# Substitutions in a minibinder against a Streptomyces DUF1876 protein

The target was a DUF1876 domain-containing protein from Streptomyces. The site lay along a helical stretch from about E78 to H103, where leucines and alanines alternate with polar residues, and took in a nearby loop bearing K28 and W30.

Target sequence: MWPAGLGATISGGHRTRCARRLPVTGTKSWQAQIDITETDSEVTAEARLSGTNGAPLVGNGTALCNPADENVPAIGDELAVARALSHLSHQLLNAAADDIEAHTHKPVERLRP

The starting binder had 64 residues and laid two helices against this site.

Starting sequence: MEDDDDDGDTTKKAILKLLDKDEDEVEDLFDEAIDDDGDDELEEIKEKALEAIQILKSVVKSLS

Structure prediction before any mutation:
Amino acid sequence: MWPAGLGATISGGHRTRCARRLPVTGTKSWQAQIDITETDSEVTAEARLSGTNGAPLVGNGTALCNPADENVPAIGDELAVARALSHLSHQLLNAAADDIEAHTHKPVERLRP
Amino acid sequence: MEDDDDDGDTTKKAILKLLDKDEDEVEDLFDEAIDDDGDDELEEIKEKALEAIQILKSVVKSLS
Repeated sequence: MWPAGLGATISGGHRTRCARRLPVTGTKSWQAQIDITETDSEVTAEARLSGTNGAPLVGNGTALCNPADENVPAIGDELAVARALSHLSHQLLNAAADDIEAHTHKPVERLRP
Repeated sequence: MEDDDDDGDTTKKAILKLLDKDEDEVEDLFDEAIDDDGDDELEEIKEKALEAIQILKSVVKSLS
């Protein structure tokens, strides 16, 4: 039996899929939302990552659509999303460092500025 | 290590390598911070951060 309500949480755009809900006894989970915007010459992606603390982390990425490169939109989408996810991952690192500093009351050194 | 000597030139693989580097950095940050017993809260935060990166990697794998 698969209750509705938890489907399509990672898929891009607004979609609904029938998804089975598992029994939960205490869960912290992440939700990822990716929005893709295509223009004449550019694809922009925004990746939002939400947890239990309410404020989402956001990564942004762009890719240029070059008409001389056969004009394949799927490649531009993938590249823009990739850059957004990489930026989002870096925002996650910053948030993790902030959480550590709040817990330990000591500054955290970043290996990658 | 940042050379083009990766196991391919696909966009997906390049992204996964960047996420792997971020995953390693998260582990390093938390491992340095968790040097006391009783840091169960930091361990939980570490686990959630790593899960978030795993979710991002899963999304990348689904793009193609």

Every structure, ranking and effect on binding described here was predicted by computation, and none was measured. Each variant was made from the best design so far and compared with it.

## E44D

Binder E44, in helix 2, only grazed target K28. With aspartate there, the variant ranked about the same and was not kept. D44 formed a salt bridge with K28, while binder L63 lost contact with target E78. An exposed ion pair may add little, since water already solvates both charges well.

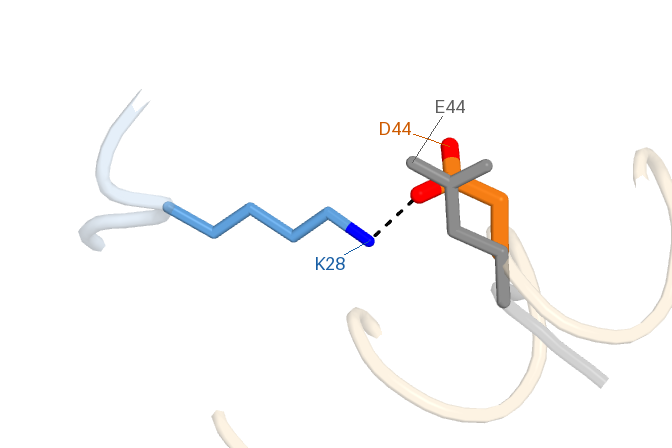
E44D beside target K28, with the old side chain in gray, the new one in orange and the target in blue. Here and below, any dashes link polar atoms that lie close in one sampled model; the discussion ignores those that don't recur across predictions.

## F30Y

In helix 1, binder F30 rested against target A96 and I100. Tyrosine left the ranking essentially unchanged, so phenylalanine stayed. Y30 met the same residues, suggesting that the ring did the work and the hydroxyl added little. Elsewhere, binder K48 and L63 drew away from target K28 and E78, respectively.

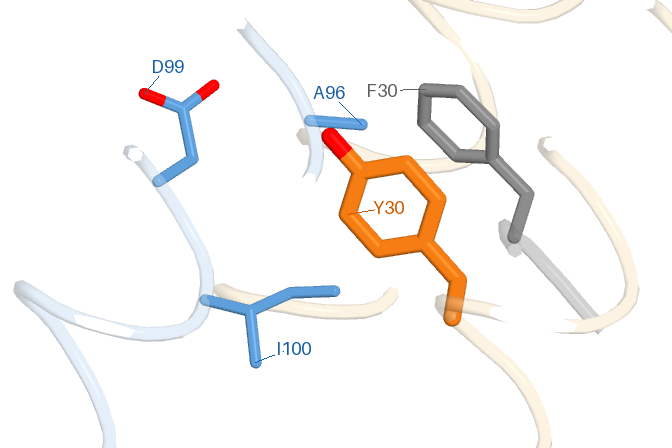
F30Y with target A96, D99 and I100.

## L19I

Binder L19, in helix 1, lightly brushed target L85 and S89. The isoleucine variant ranked better and became the best design so far. I19 settled against target S86 and S89, and binder L29 gained contact with target A97. Isoleucine branches closer to the backbone than leucine, which may have let the helices fit together more snugly.

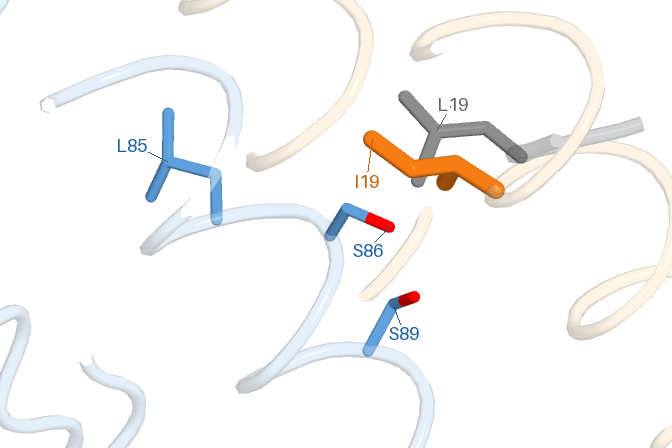
L19I with target L85, S86 and S89.

## K48D

Binder K48, in helix 2, lay against target W30 and shared a backbone hydrogen bond with it. Reversing the charge with aspartate gave a similar ranking, and lysine was retained. D48 traded the W30 contacts for packing and a salt bridge with target K28, plausibly an even exchange.

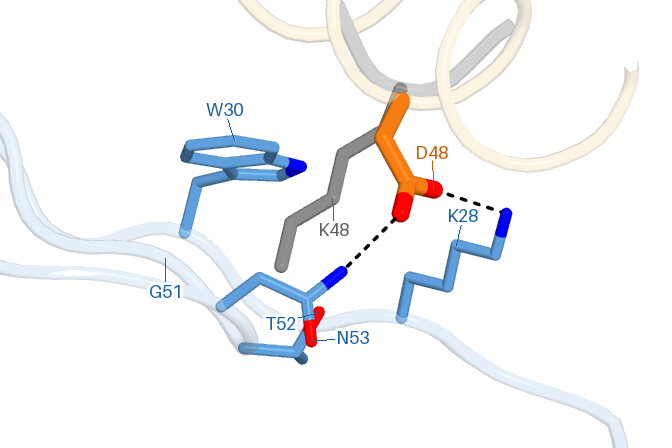
K48D with target K28, W30 and G51 to N53.

## L50F

Binder L50, in helix 2, had no consistent contact with the target. Substituting phenylalanine made the design rank worse, and the change was dropped. F50 found no lasting partner either, so the contacts did not explain the result.

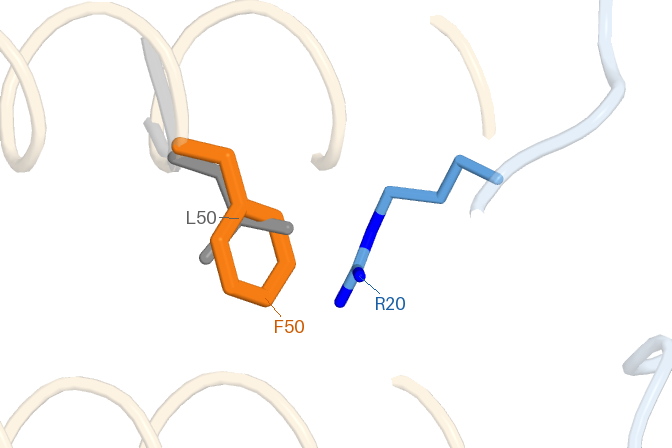
L50F near target R20, with the old binder superimposed on the new pose.

## D22Y

From helix 1, binder D22 touched and hydrogen-bonded to target S89 and H90, including the H90 backbone. The tyrosine variant ranked far worse and was discarded. It could not be placed reliably on the target, leaving its contacts unknown. A bulky ring probably could neither fit this polar spot nor reproduce the carboxylate's hydrogen bonds.

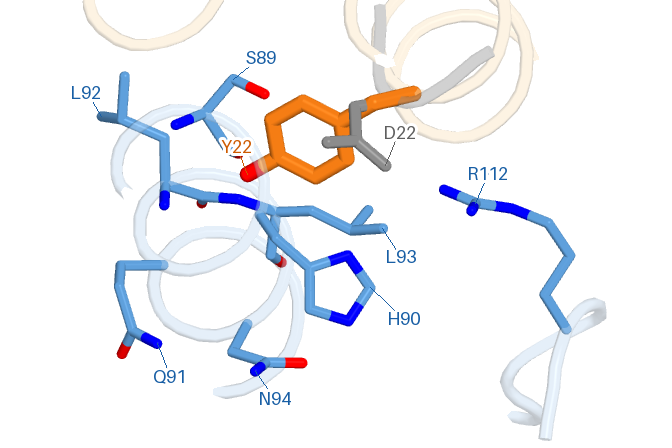
D22Y overlaid on the earlier design's pose, with target S89 to N94 and R112.

## I55L

Binder I55, in helix 2, leaned on target W30. With leucine, the design ranked better, and the substitution was carried forward alongside L19I. L55 made only glancing contact with target W30, A32 and L49, so closer packing did not account for the gain. Leucine's greater preference for helices may have contributed.

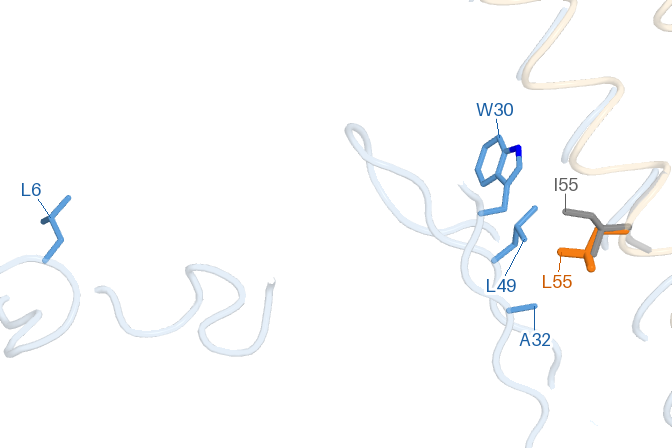
I55L with target L6, W30, A32 and L49.

## I45R

Binder I45, in helix 2, set a hydrophobic side chain against the acidic target residue D99. Arginine ranked better and joined the best design so far. R45 kept that contact and added a salt bridge to D99, probably a better match because arginine offers both a long stem for packing and a positive tip.

Other changes may have helped too. Binder D36 paired with target K106, and binder E51 gained packing and a hydrogen bond with target T27, although binder D22 no longer rested against target H90.

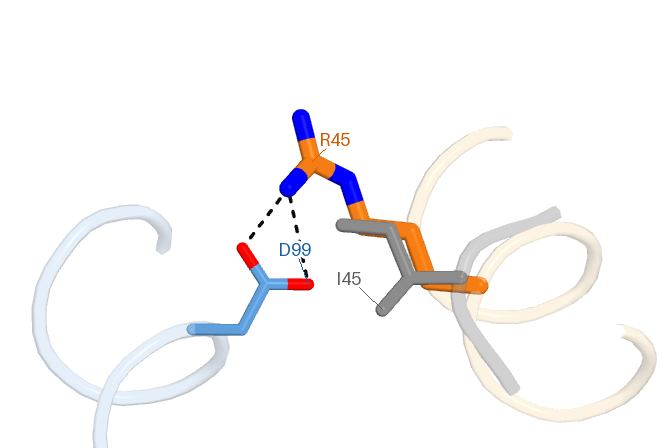
I45R with target D99.

## I53F

In helix 2, binder I53 contacted target L92. The phenylalanine variant ranked about level and was not adopted. F53 reached target S89 as well as L92, but binder L29 lost target A97 and binder F30 lost target A96. The ring's local gain may have been offset by looser packing along helix 1.

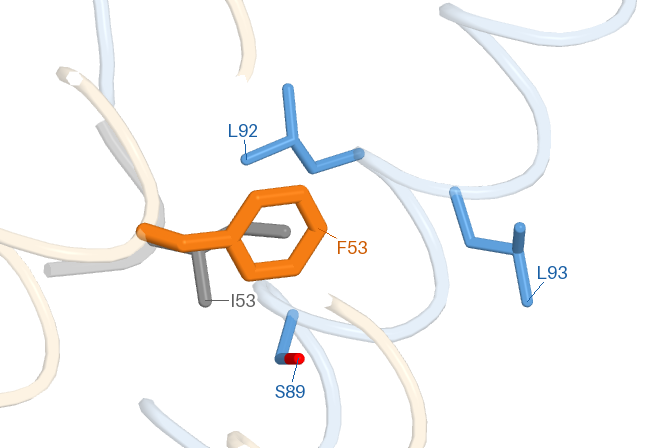
I53F with target S89, L92 and L93.

## E51A

Binder E51, in helix 2, hydrogen-bonded to target T27 and S29 and to the backbone of K28 and S29, while lying against T27 and W30. Trimmed to alanine, it gave a design that ranked worse, so glutamate stayed.

A51 had no lasting target contact. Binder L55, which by now lay along target T25, G26 and T27, lost that packing too, and a new salt bridge from binder D22 to target R112 did not compensate. The glutamate probably held the target loop against helix 2.

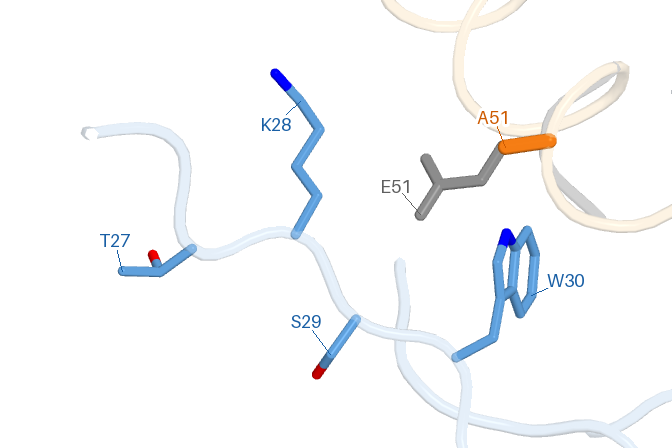
E51A with target T27, K28, S29 and W30.

## K48L

At this stage, binder K48 sat against target S29 and still had its backbone hydrogen bond with target W30. Leucine in its place ranked worse and was set aside. The backbone bond survived, but the S29 contact went, and binder E51 lost its hold on target T27 and the K28 backbone.

Lysine may have supported the loop contacts of E51, one helical turn away. That would also fit the neutral result of K48D, which was tried before E51 had engaged T27 and which brought a salt bridge of its own.

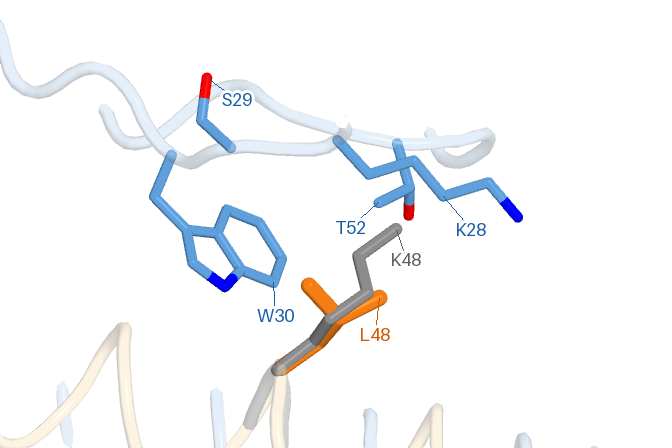
K48L with target K28, S29, W30 and T52.

## D37E

Binder D37, near the end of helix 1, made no persistent contact with the target. Lengthening it to glutamate left the ranking about where it was, and aspartate remained. E37 reached target T104 and formed a salt bridge with target K106. Binder D22 also paired with target R112, and binder S64 gained a backbone hydrogen bond with target E78. These additions were perhaps too exposed or mobile to matter.

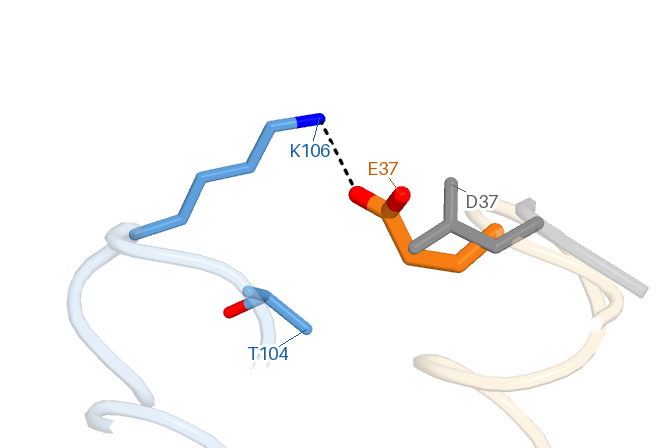
D37E with target T104 and K106.

## L56F

Binder L56, in helix 2, nestled against target L88 and S89. The design ranked worse with phenylalanine, so leucine was kept. F56 retained those partners and added target L49 and L85, but polar contacts changed across the interface.

Binder D22 gave up its hydrogen bond to target S89 and gained contacts with H90 and R112. The salt bridge from binder D36 to target K106 disappeared, as did the backbone bond between binder K48 and target W30. The larger ring may have nudged the binder out of its best fit.

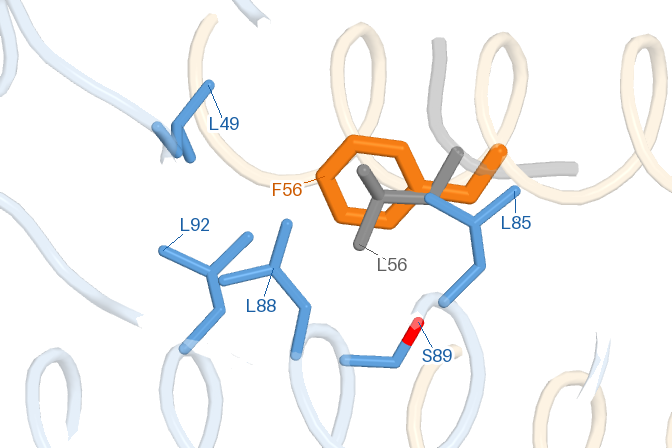
L56F with target L49, L85, L88, S89 and L92.

## D36A

Binder D36, in helix 1, formed a salt bridge with target K106. The alanine variant ranked about the same and was not carried forward. A36 lost the bridge and found no replacement, which suggested that this peripheral pair contributed little to predicted binding.

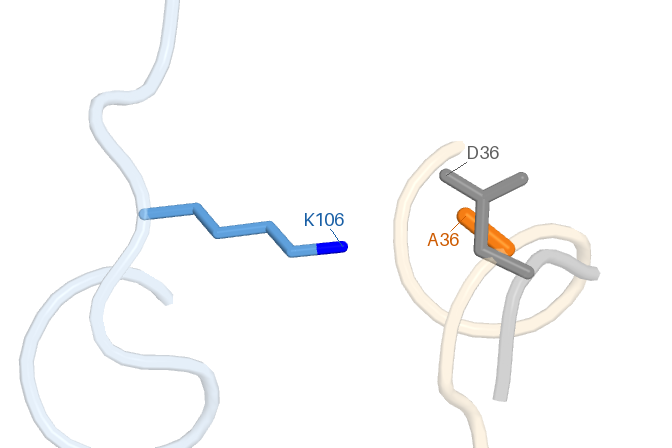
D36A with target K106.

## K48A

Binder K48, with its contact to target S29 and backbone bond to target W30, was next replaced by alanine. This variant ranked worse, and lysine stayed. As with leucine, the backbone bond persisted, the S29 contact vanished, and binder E51 let go of target T27 and the K28 backbone. Binder D22 gained contacts with target H90 and R112 without making up the difference. Similar losses with a small and a large nonpolar residue pointed to the missing lysine, more than crowding, as the likely cause.

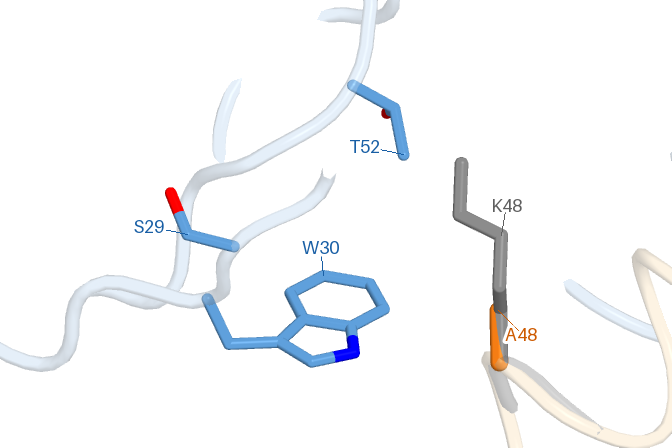
K48A with target S29, W30 and T52.

## E41D

Early in helix 2, binder E41 lay against target H103. Shortening it to aspartate made no real difference to the ranking, and the best design so far stood. D41 kept the contact and added a hydrogen bond to H103, while binder D22 paired with target R112. Aspartate's lower helix propensity may have cancelled any small gain.

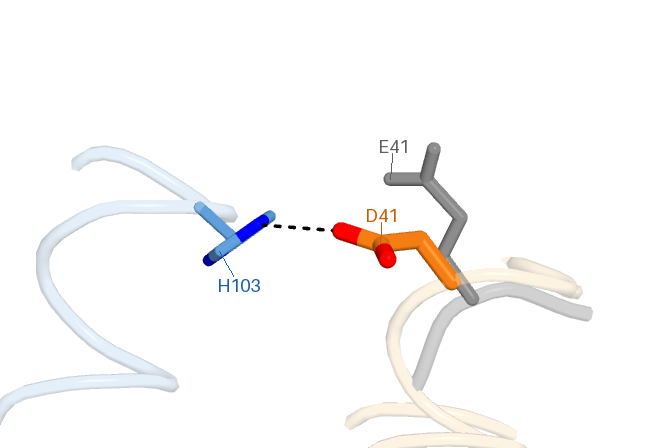
E41D with target H103.

## V26R

Binder V26, in helix 1, sat against target L93. Arginine there ranked far worse and was rejected. No dependable bound arrangement emerged for this variant. A long, charged side chain probably could not be accommodated where a compact valine had met a hydrophobic surface.

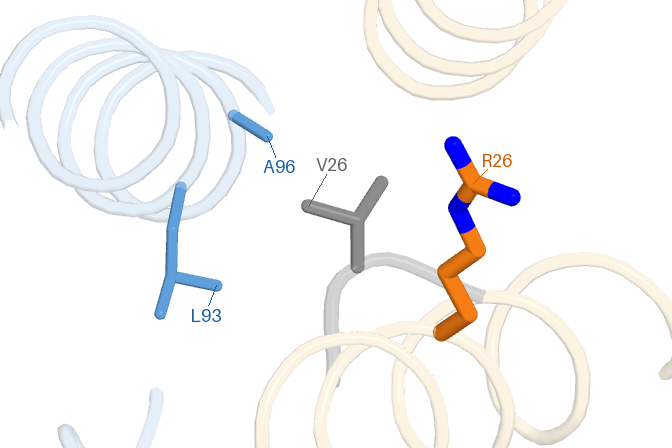
V26R overlaid on the earlier design's pose, with target L93 and A96.

## L42Q

Binder L42, in helix 2, pressed against target H103. With glutamine, the design ranked far worse, and leucine was retained. Q42 only skimmed H103, the binder shifted on the target, and binder E51 lost its contacts with target T27 and the K28 backbone. Leucine's nonpolar bulk probably seated this end of the helix, with consequences reaching as far as the target loop.

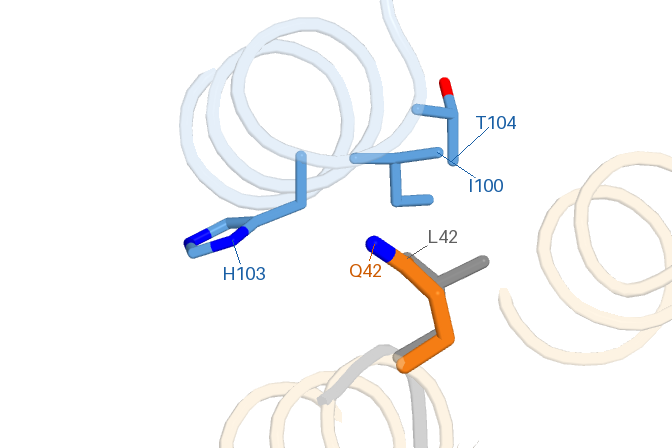
L42Q with target I100, H103 and T104, with the old binder superimposed on the new pose.

## The final design: L19I, I45R and I55L

The best design overall carried L19I, I45R and I55L. It ranked far better than the start, and its interface was predicted with confidence.

Final sequence: MEDDDDDGDTTKKAILKLIDKDEDEVEDLFDEAIDDDGDDELEERKEKALEAIQLLKSVVKSLS

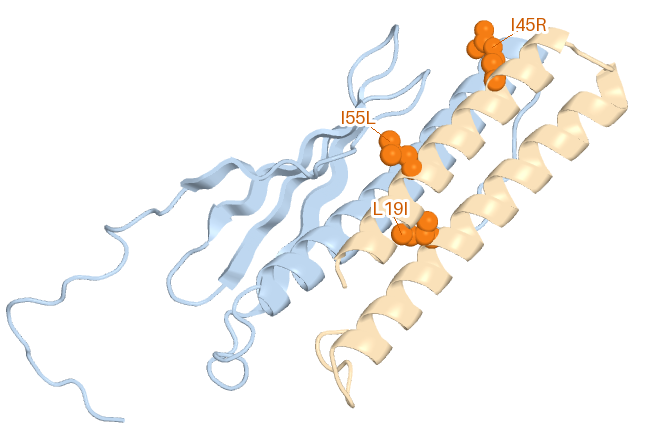
The final complex, with the target in pale blue, the binder in pale orange and the substituted side chains as orange spheres.

## What the predictions favored against this target

The predictions favored closely fitted hydrophobic side chains along the target's helical face. In binder helix 1, these included a β-branched I19 against target S86 and S89, a compact V26 against L93, and an aromatic ring at position 30 over A96 and I100. In helix 2, leucine was preferred at position 42 against target H103, at 56 against L88 and S89, and at 55 beside the loop. Binder A52, V59, V60 and L63 extended this surface but were never varied.

The favored polar residues had specific partners: binder D22 hydrogen-bonded to target S89 and the H90 backbone, binder R45 countered target D99, and binder E51 engaged the target loop from T27 to W30, apparently supported by binder K48.

The predictions argued against bulky or polar replacements like D22Y, V26R and L42Q, against phenylalanine at binder position 50 or 56, and against nonpolar residues at 48 or 51. Adding or removing peripheral polar contacts at binder positions 36, 37, 41 and 44 changed little, so extra contacts alone were a poor guide to predicted binding.